The target is an oxidoreductase from Brevibacillus reuszeri.

Target sequence: MHISEIRTVKKSYTFDYPGQVDCADIEVDGISFRELLESLGFDLISCLGWGAEDYQKDAISRLMLKNSGDLKENRHSLYVCPACGDMGCGGVSLEVVCTDDIVIWRDFGFEYNYGDQGVSREKLKNVGPYYFNWNNYSQEIEKTYGLGNLLPSLDISDEEIKAKLETLYNDFIKDNS

Starting minibinder sequence: NPSDKNIGQRAMRNPTVRREIEEIKKEDDLEKKLLMIVKAARRFAEKQGSTDEGELQEILKALLPVVFSQ

All structures and effects on binding described here are computed, not measured.

## Step 1: Arg42 and Ala45

The binder receives p.Arg42Ser and p.Ala45Trp. In its third helix, Arg42 salt-bridges target Asp158, hydrogen-bonds to the Ile156 backbone and packs against Ile161, while Ala45 grazes target Leu154. The pair is predicted to weaken binding greatly, and no reliable pose emerges. Serine probably cannot replace arginine's reach and charge, though the bulky tryptophan may also interfere.

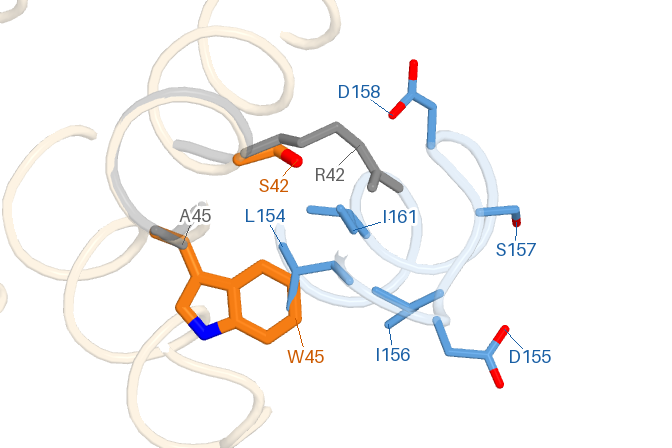
Mutations p.Arg42Ser and p.Ala45Trp, overlaid on the earlier pose near target Leu154, Ile156 and Asp158, with old side chains gray, new ones orange and target residues blue. Only one of the repeated predictions is pictured each time, with dashes for its possible hydrogen bonds; the text follows the consensus of the predictions, so the two can differ.

## Step 2: Leu60 and Pro65

Mutations p.Leu60Glu and p.Pro65Gly alter the binder's fourth helix, where Leu60 lies against target Ile161, Leu165 and Leu168, and Pro65 meets target Phe172. The result is a large predicted loss, with no dependable placement. Burying a carboxylate among hydrocarbon side chains is a likely cost, and glycine may loosen the helix.

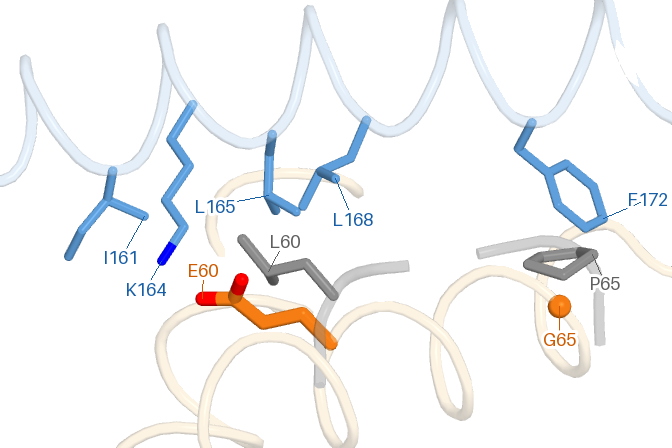
Mutations p.Leu60Glu and p.Pro65Gly, with target Ile161, Leu165, Leu168 and Phe172.

## Step 3: Pro15, Glu31, Leu56 and Phe68

This step combines p.Pro15Met, p.Glu31Asp, p.Leu56Gln and p.Phe68Tyr. On the target, the original residues respectively touch Cys89, pair with Lys162, pack against Ile156 and Ile161, and meet Tyr169 and Phe172. Binding is predicted to diminish sharply, leaving the pose uncertain. A polar glutamine between isoleucines is a plausible culprit, but its effect is not isolated.

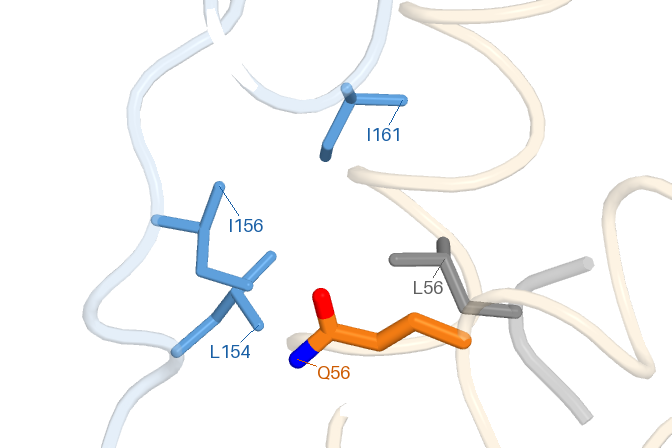
Mutation p.Leu56Gln, with target Leu154, Ile156 and Ile161.

## Step 4: Val38, Gln48, Gln57 and Phe68

The mutations are p.Val38Glu, p.Gln48Glu, p.Gln57Met and p.Phe68Lys. Binder Val38 nestles among target Asp158, Ile161 and Lys162. Gln48 hydrogen-bonds to target Tyr17, Gln57 touches target Leu168, and Phe68 meets the target's aromatic pair.

Together they are predicted to be harmful. Binder Glu38 sits near the like charge of target Asp158, and the salt bridges from binder Glu31 and Lys39 disappear. Glu48 loses the hydrogen bond and Lys68 loses target Tyr169, although Met57 adds target Lys164. Charge repulsion probably contributes.

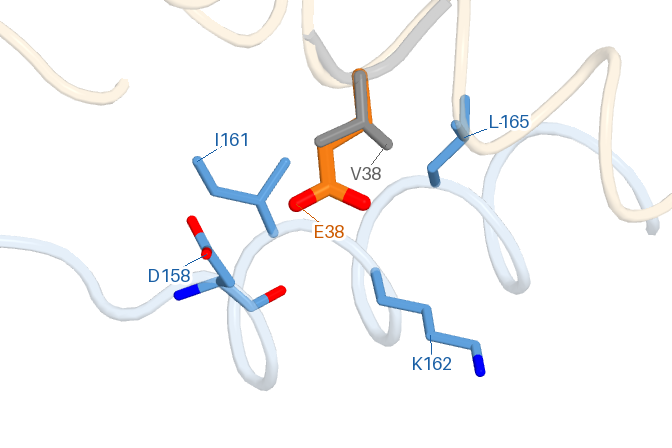
Mutation p.Val38Glu, with the old binder overlaid on the new pose near target Asp158, Ile161 and Lys162.

## Step 5: Pro2, Glu31, Val38 and Arg42

Next come p.Pro2Asn, p.Glu31Asp, p.Val38Ala and p.Arg42Trp. Binder Pro2 has no lasting contact, whereas the other residues engage the target between Ile156 and Lys162. A large predicted loss follows, without a trustworthy pose. Alanine may underfill valine's niche, and tryptophan cannot form a salt bridge with target Asp158.

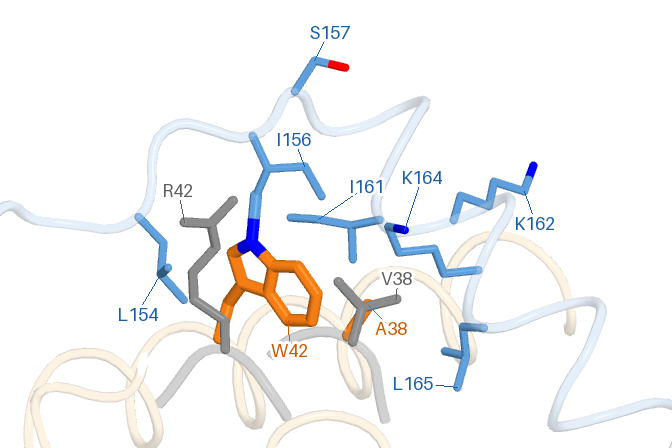
Mutations p.Arg42Trp and p.Val38Ala, with target Ile156, Ile161 and Lys162.

## Step 6: Ile37 and Val38

Mutations p.Ile37Tyr and p.Val38Ile enlarge binder neighbors that rest on target Leu165 and Ile161, respectively. They are predicted to be very harmful, and no convincing complex forms. The helices may fit too closely here to accept extra volume at one or both positions.

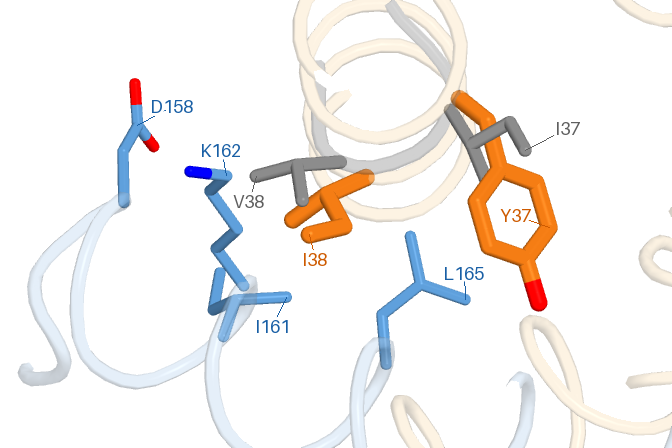
Mutations p.Val38Ile and p.Ile37Tyr, overlaid on the earlier pose near target Ile161, Lys162 and Leu165.

## Step 7: Pro2, Glu22, Glu31 and Leu64

The binder takes p.Pro2Leu, p.Glu22Ala, p.Glu31Asp and p.Leu64Met. Pro2 and Glu22 make no persistent contact, Glu31 pairs with target Lys162, and Leu64 packs against target Leu168, Tyr169 and Phe172.

The set is predicted to be harmless but no improvement, so the incumbent stays. Binder Asp31 keeps the salt bridge, and Met64 adds target Leu165, while binder Arg42 and Leu60 shed some packing. Preserving charge and hydrophobicity seems sufficient here, which suggests that p.Glu31Asp did not drive the earlier losses.

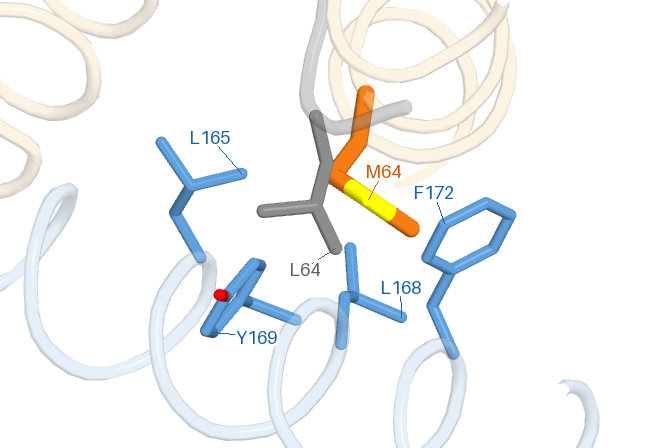
Mutation p.Leu64Met, with target Leu165, Leu168, Tyr169 and Phe172.

## Step 8: Leu34, Val38, Arg42 and Leu64

This step introduces p.Leu34Val, p.Val38Leu, p.Arg42Ile and p.Leu64Asp. Binder Leu34 touches target Leu165, Val38 and Arg42 flank target Asp158, and Leu64 covers target Leu168, Tyr169 and Phe172. They are predicted to weaken binding severely, and the pose is unresolved. Aspartate likely suits the hydrophobic patch much less than methionine does, and arginine's polar bonds are also forfeited.

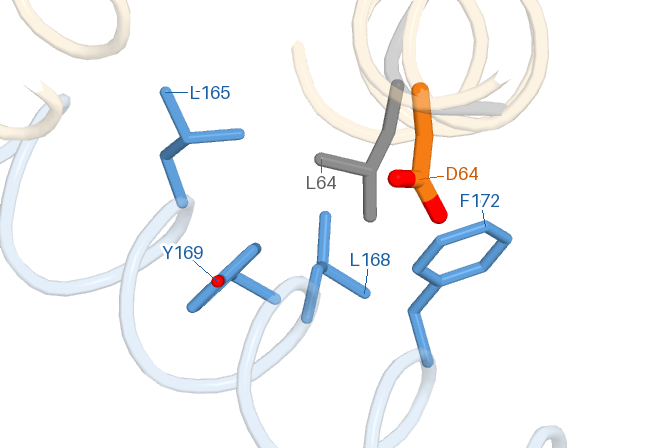
Mutation p.Leu64Asp, overlaid on the earlier pose near target Leu168, Tyr169 and Phe172.

## Step 9: Arg19, Arg42, Leu60 and Phe68

The mutations are p.Arg19Tyr, p.Arg42Met, p.Leu60Val and p.Phe68Tyr. The original residues respectively meet the target at Tyr114, around Asp158, around Leu165, and at Tyr169 and Phe172. The predicted loss is large, with no credible pose. Methionine offers length without charge, and valine may fall short of the surface that leucine reaches.

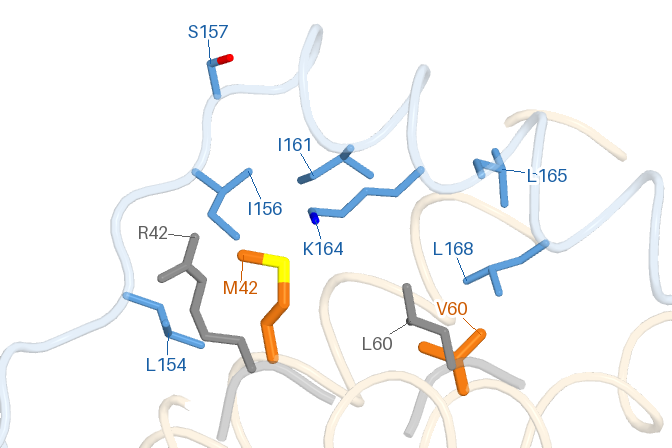
Mutations p.Arg42Met and p.Leu60Val, with target Ile156, Ile161, Leu165 and Leu168.

## Step 10: Asn14, Thr16, Leu34 and Pro65

Here the binder receives p.Asn14Asp, p.Thr16Val, p.Leu34Lys and p.Pro65His. Asn14 and Thr16 only brush the target loop spanning Cys84 to Gly88. Leu34 rests on target Leu165, and Pro65 on target Phe172.

The combination is predicted to strengthen binding and becomes the incumbent. Binder Asp14 hydrogen-bonds to target Tyr17, Val16 packs against target Ala83 and Cys84, and Arg19 gains a hydrogen bond to the target's Gly88 backbone. Lys34 lies along target Leu165 and Tyr169 and salt-bridges Glu166, while His65 makes little contact. Lysine probably suits this border because its stem packs while its tip pairs with the acid, though the new loop contacts may matter as much.

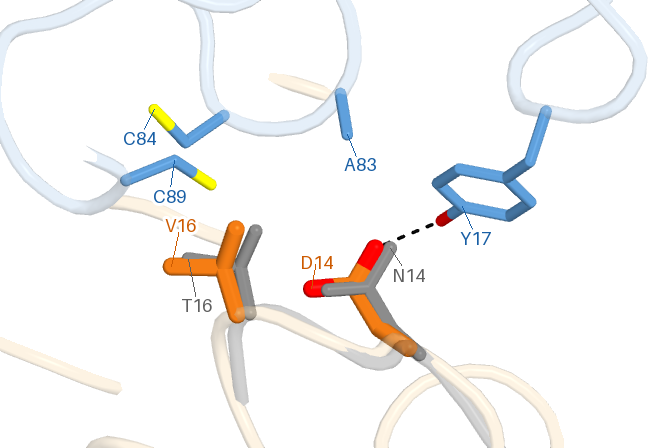
Mutations p.Thr16Val and p.Asn14Asp, with the old binder overlaid on the new pose near target Tyr17, Ala83 and Cys84.

## Step 11: Lys47 and Leu60

Mutations p.Lys47Leu and p.Leu60Tyr replace a hydrogen-bond donor to the target's Ala83 backbone and the leucine facing target Ile161, Leu165 and Leu168. The pair is predicted to diminish binding. Binder Leu47 cannot make that bond, Tyr60 loses target Ile161, and Lys34 packs less extensively. The ring may fit poorly between the helices.

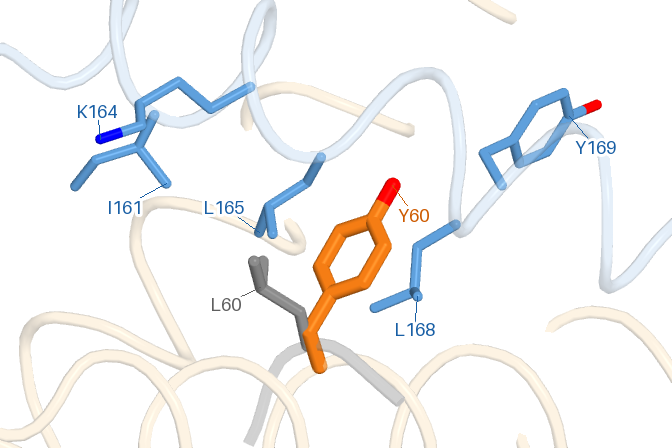
Mutation p.Leu60Tyr, with target Ile161, Leu165 and Leu168.

## Step 12: Leu35 and Lys47

The step pairs p.Leu35Asp with p.Lys47Arg. Binder Leu35 has no regular partner, and Lys47 bonds to the target's Ala83 backbone. This is a predicted gain, and both mutations are carried forward. Binder Asp35 salt-bridges target Lys162, which binder Lys34 now also touches, and Arg47 trades the hydrogen bond for packing against target Cys84. Turning an idle position into a charge partner is a plausible source of the benefit.

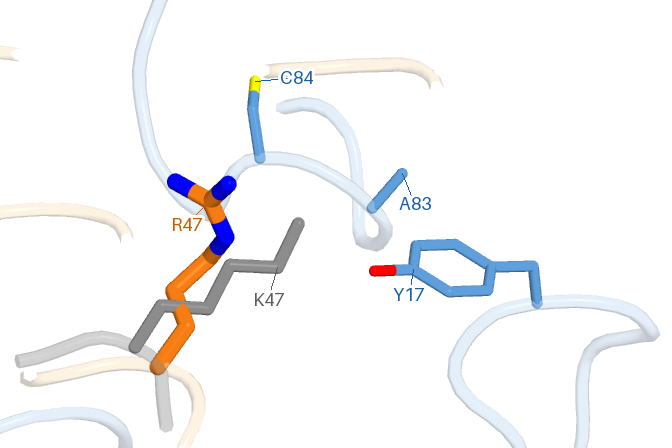
Mutation p.Lys47Arg, with target Tyr17, Ala83 and Cys84.

## Step 13: Arg19, Gly49, Leu56 and Phe68

The incumbent receives p.Arg19Leu, p.Gly49Asp, p.Leu56Ala and p.Phe68Leu. On the target, the original residues respectively bond to the Gly88 backbone, skim Pro152, pack against Leu154, Ile156 and Ile161, and meet Tyr169 and Phe172. The set is predicted to be very harmful and yields no firm pose. Shrinking side chains at both ends of the binder's fourth helix may remove too much hydrophobic contact.

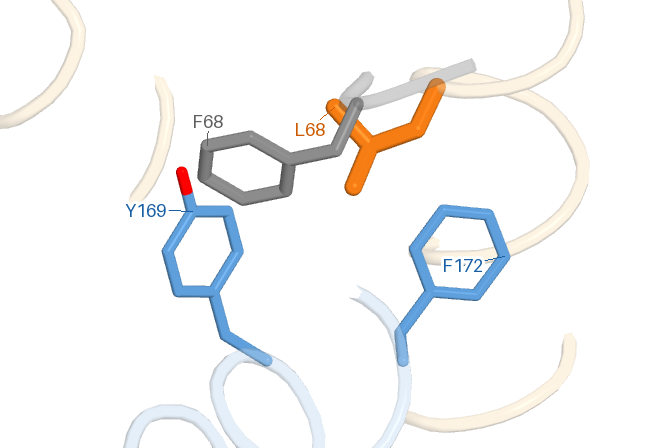
Mutation p.Phe68Leu, with target Tyr169 and Phe172.

## Step 14: Gln57 and Leu60

Mutations p.Gln57Tyr and p.Leu60Ile change binder residues that touch target Leu168 and target Ile161 and Leu165, respectively. Binding is predicted to weaken. Binder Tyr57 meets target Lys164 instead, Ile60 exchanges target Ile161 for Leu168, and Arg19 releases target Gly88. Since isoleucine is as hydrophobic as leucine, shape may matter at position 60, although the tyrosine could share responsibility.

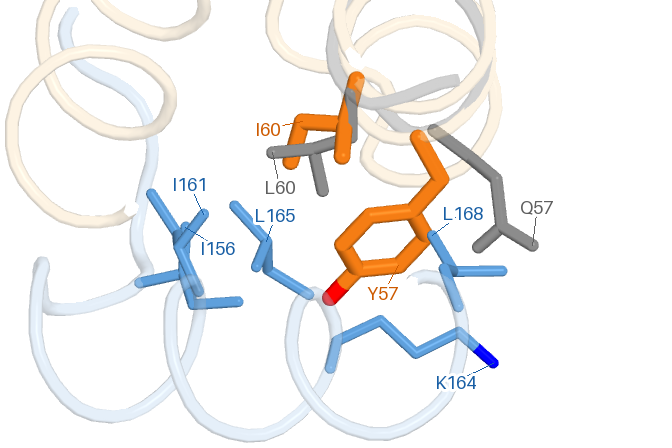
Mutations p.Leu60Ile and p.Gln57Tyr, with target Ile161, Lys164, Leu165 and Leu168.

## Step 15: Glu23 and Glu53

The mutations are p.Glu23Arg and p.Glu53Ile. Binder Glu23 packs against target Tyr114, and Glu53 salt-bridges target Lys164. The pair is predicted to boost binding and joins the incumbent.

Binder Arg23 keeps the tyrosine contact and takes over the bond to target Gly88 from binder Arg19. Ile53 packs against target Ile156 and Lys164, and binder Gln57 also meets that lysine. Hydrophobic packing may be worth more here than the surrendered salt bridge, but neither mutation is tested alone.

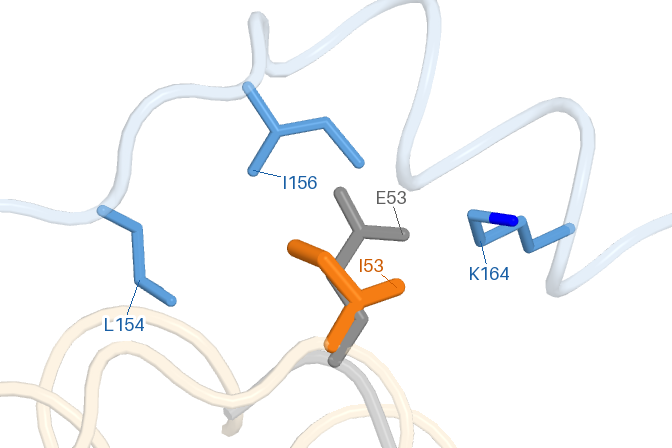
Mutation p.Glu53Ile, with target Leu154, Ile156 and Lys164.

## Step 16: Glu31, Arg42, Gln57 and Leu60

This step applies p.Glu31Val, p.Arg42Tyr, p.Gln57Gly and p.Leu60Ala. Binder Glu31 and Arg42 pair with target Lys162 and Asp158, Gln57 touches target Lys164, and Leu60 covers the patch around target Leu165. A large predicted loss results, with no reliable placement. Removing charge partners and central packing together probably leaves too little to hold the interface.

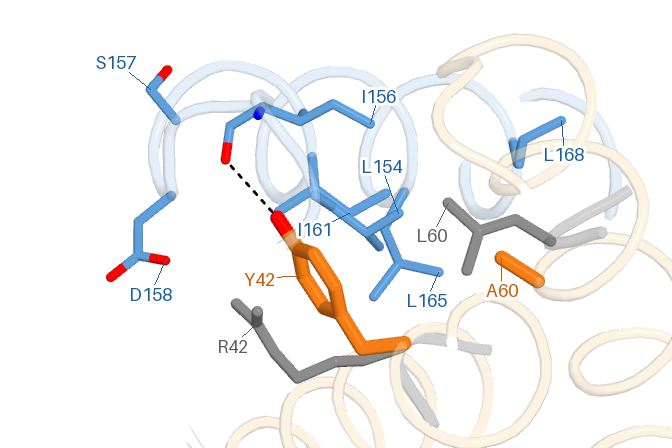
Mutations p.Arg42Tyr and p.Leu60Ala, with target Ile156, Asp158, Ile161 and Leu165.

## Step 17: Glu31 and Arg47

Mutations p.Glu31Phe and p.Arg47Phe replace a binder acid that pairs with target Lys162, close to Glu166, and an arginine that now only skirts target Ala83, Cys84 and Leu151. They are predicted to diminish binding. Binder Phe31 scarcely reaches the lysine, Phe47 rests on target Gly85, and Arg42 and Leu60 lose some packing. The new ring contact apparently does not repay the missing salt bridge.

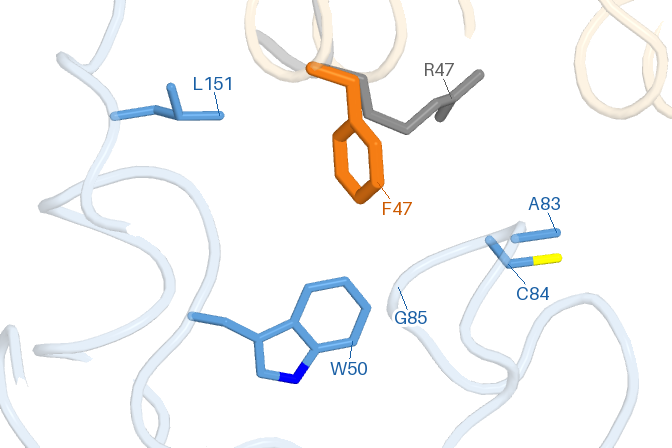
Mutation p.Arg47Phe, with target Ala83, Cys84, Gly85 and Leu151.

## The resulting design

The best design is the incumbent from step 15, carrying p.Asn14Asp, p.Thr16Val, p.Glu23Arg, p.Leu34Lys, p.Leu35Asp, p.Lys47Arg, p.Glu53Ile and p.Pro65His. It shows a large predicted gain over the start, and its interface is modelled with confidence.

Final sequence: NPSDKNIGQRAMRDPVVRREIERIKKEDDLEKKKDMIVKAARRFAERQGSTDIGELQEILKALLHVVFSQ

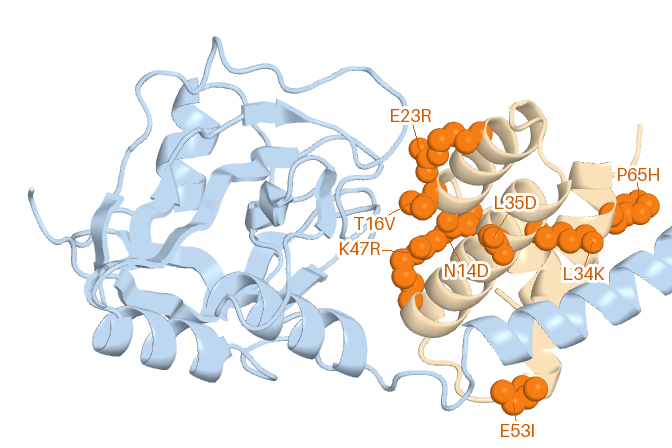
The final complex, with the target pale blue, the binder pale orange and side chains that differ from the start as orange spheres.

## What the predictions favor

The predictions favor a closely fitted hydrophobic core against target Ile156, Ile161, Leu165, Leu168, Tyr169 and Phe172. The binder supplies Ile37, Val38, Ile53, Leu56, Leu60, Phe68 and either leucine or methionine at position 64.

Around this core, they favor complementary binder charges: Arg42 and Lys39 for target Asp158, acids at 31 and 35 for target Lys162, and Lys34 for target Glu166. At the target's loops, binder Asp14 and Arg23 offer hydrogen bonds to Tyr17 and Gly88, and Val16 provides compact packing against Ala83 and Cys84.

Avoid placing charges in the core, setting an acid beside target Asp158, or replacing binder Val38, Arg42, Leu60 or Phe68, even with similar residues. Every variant altering one of these four brings a predicted loss, although each also carries other mutations, so their individual importance remains an inference.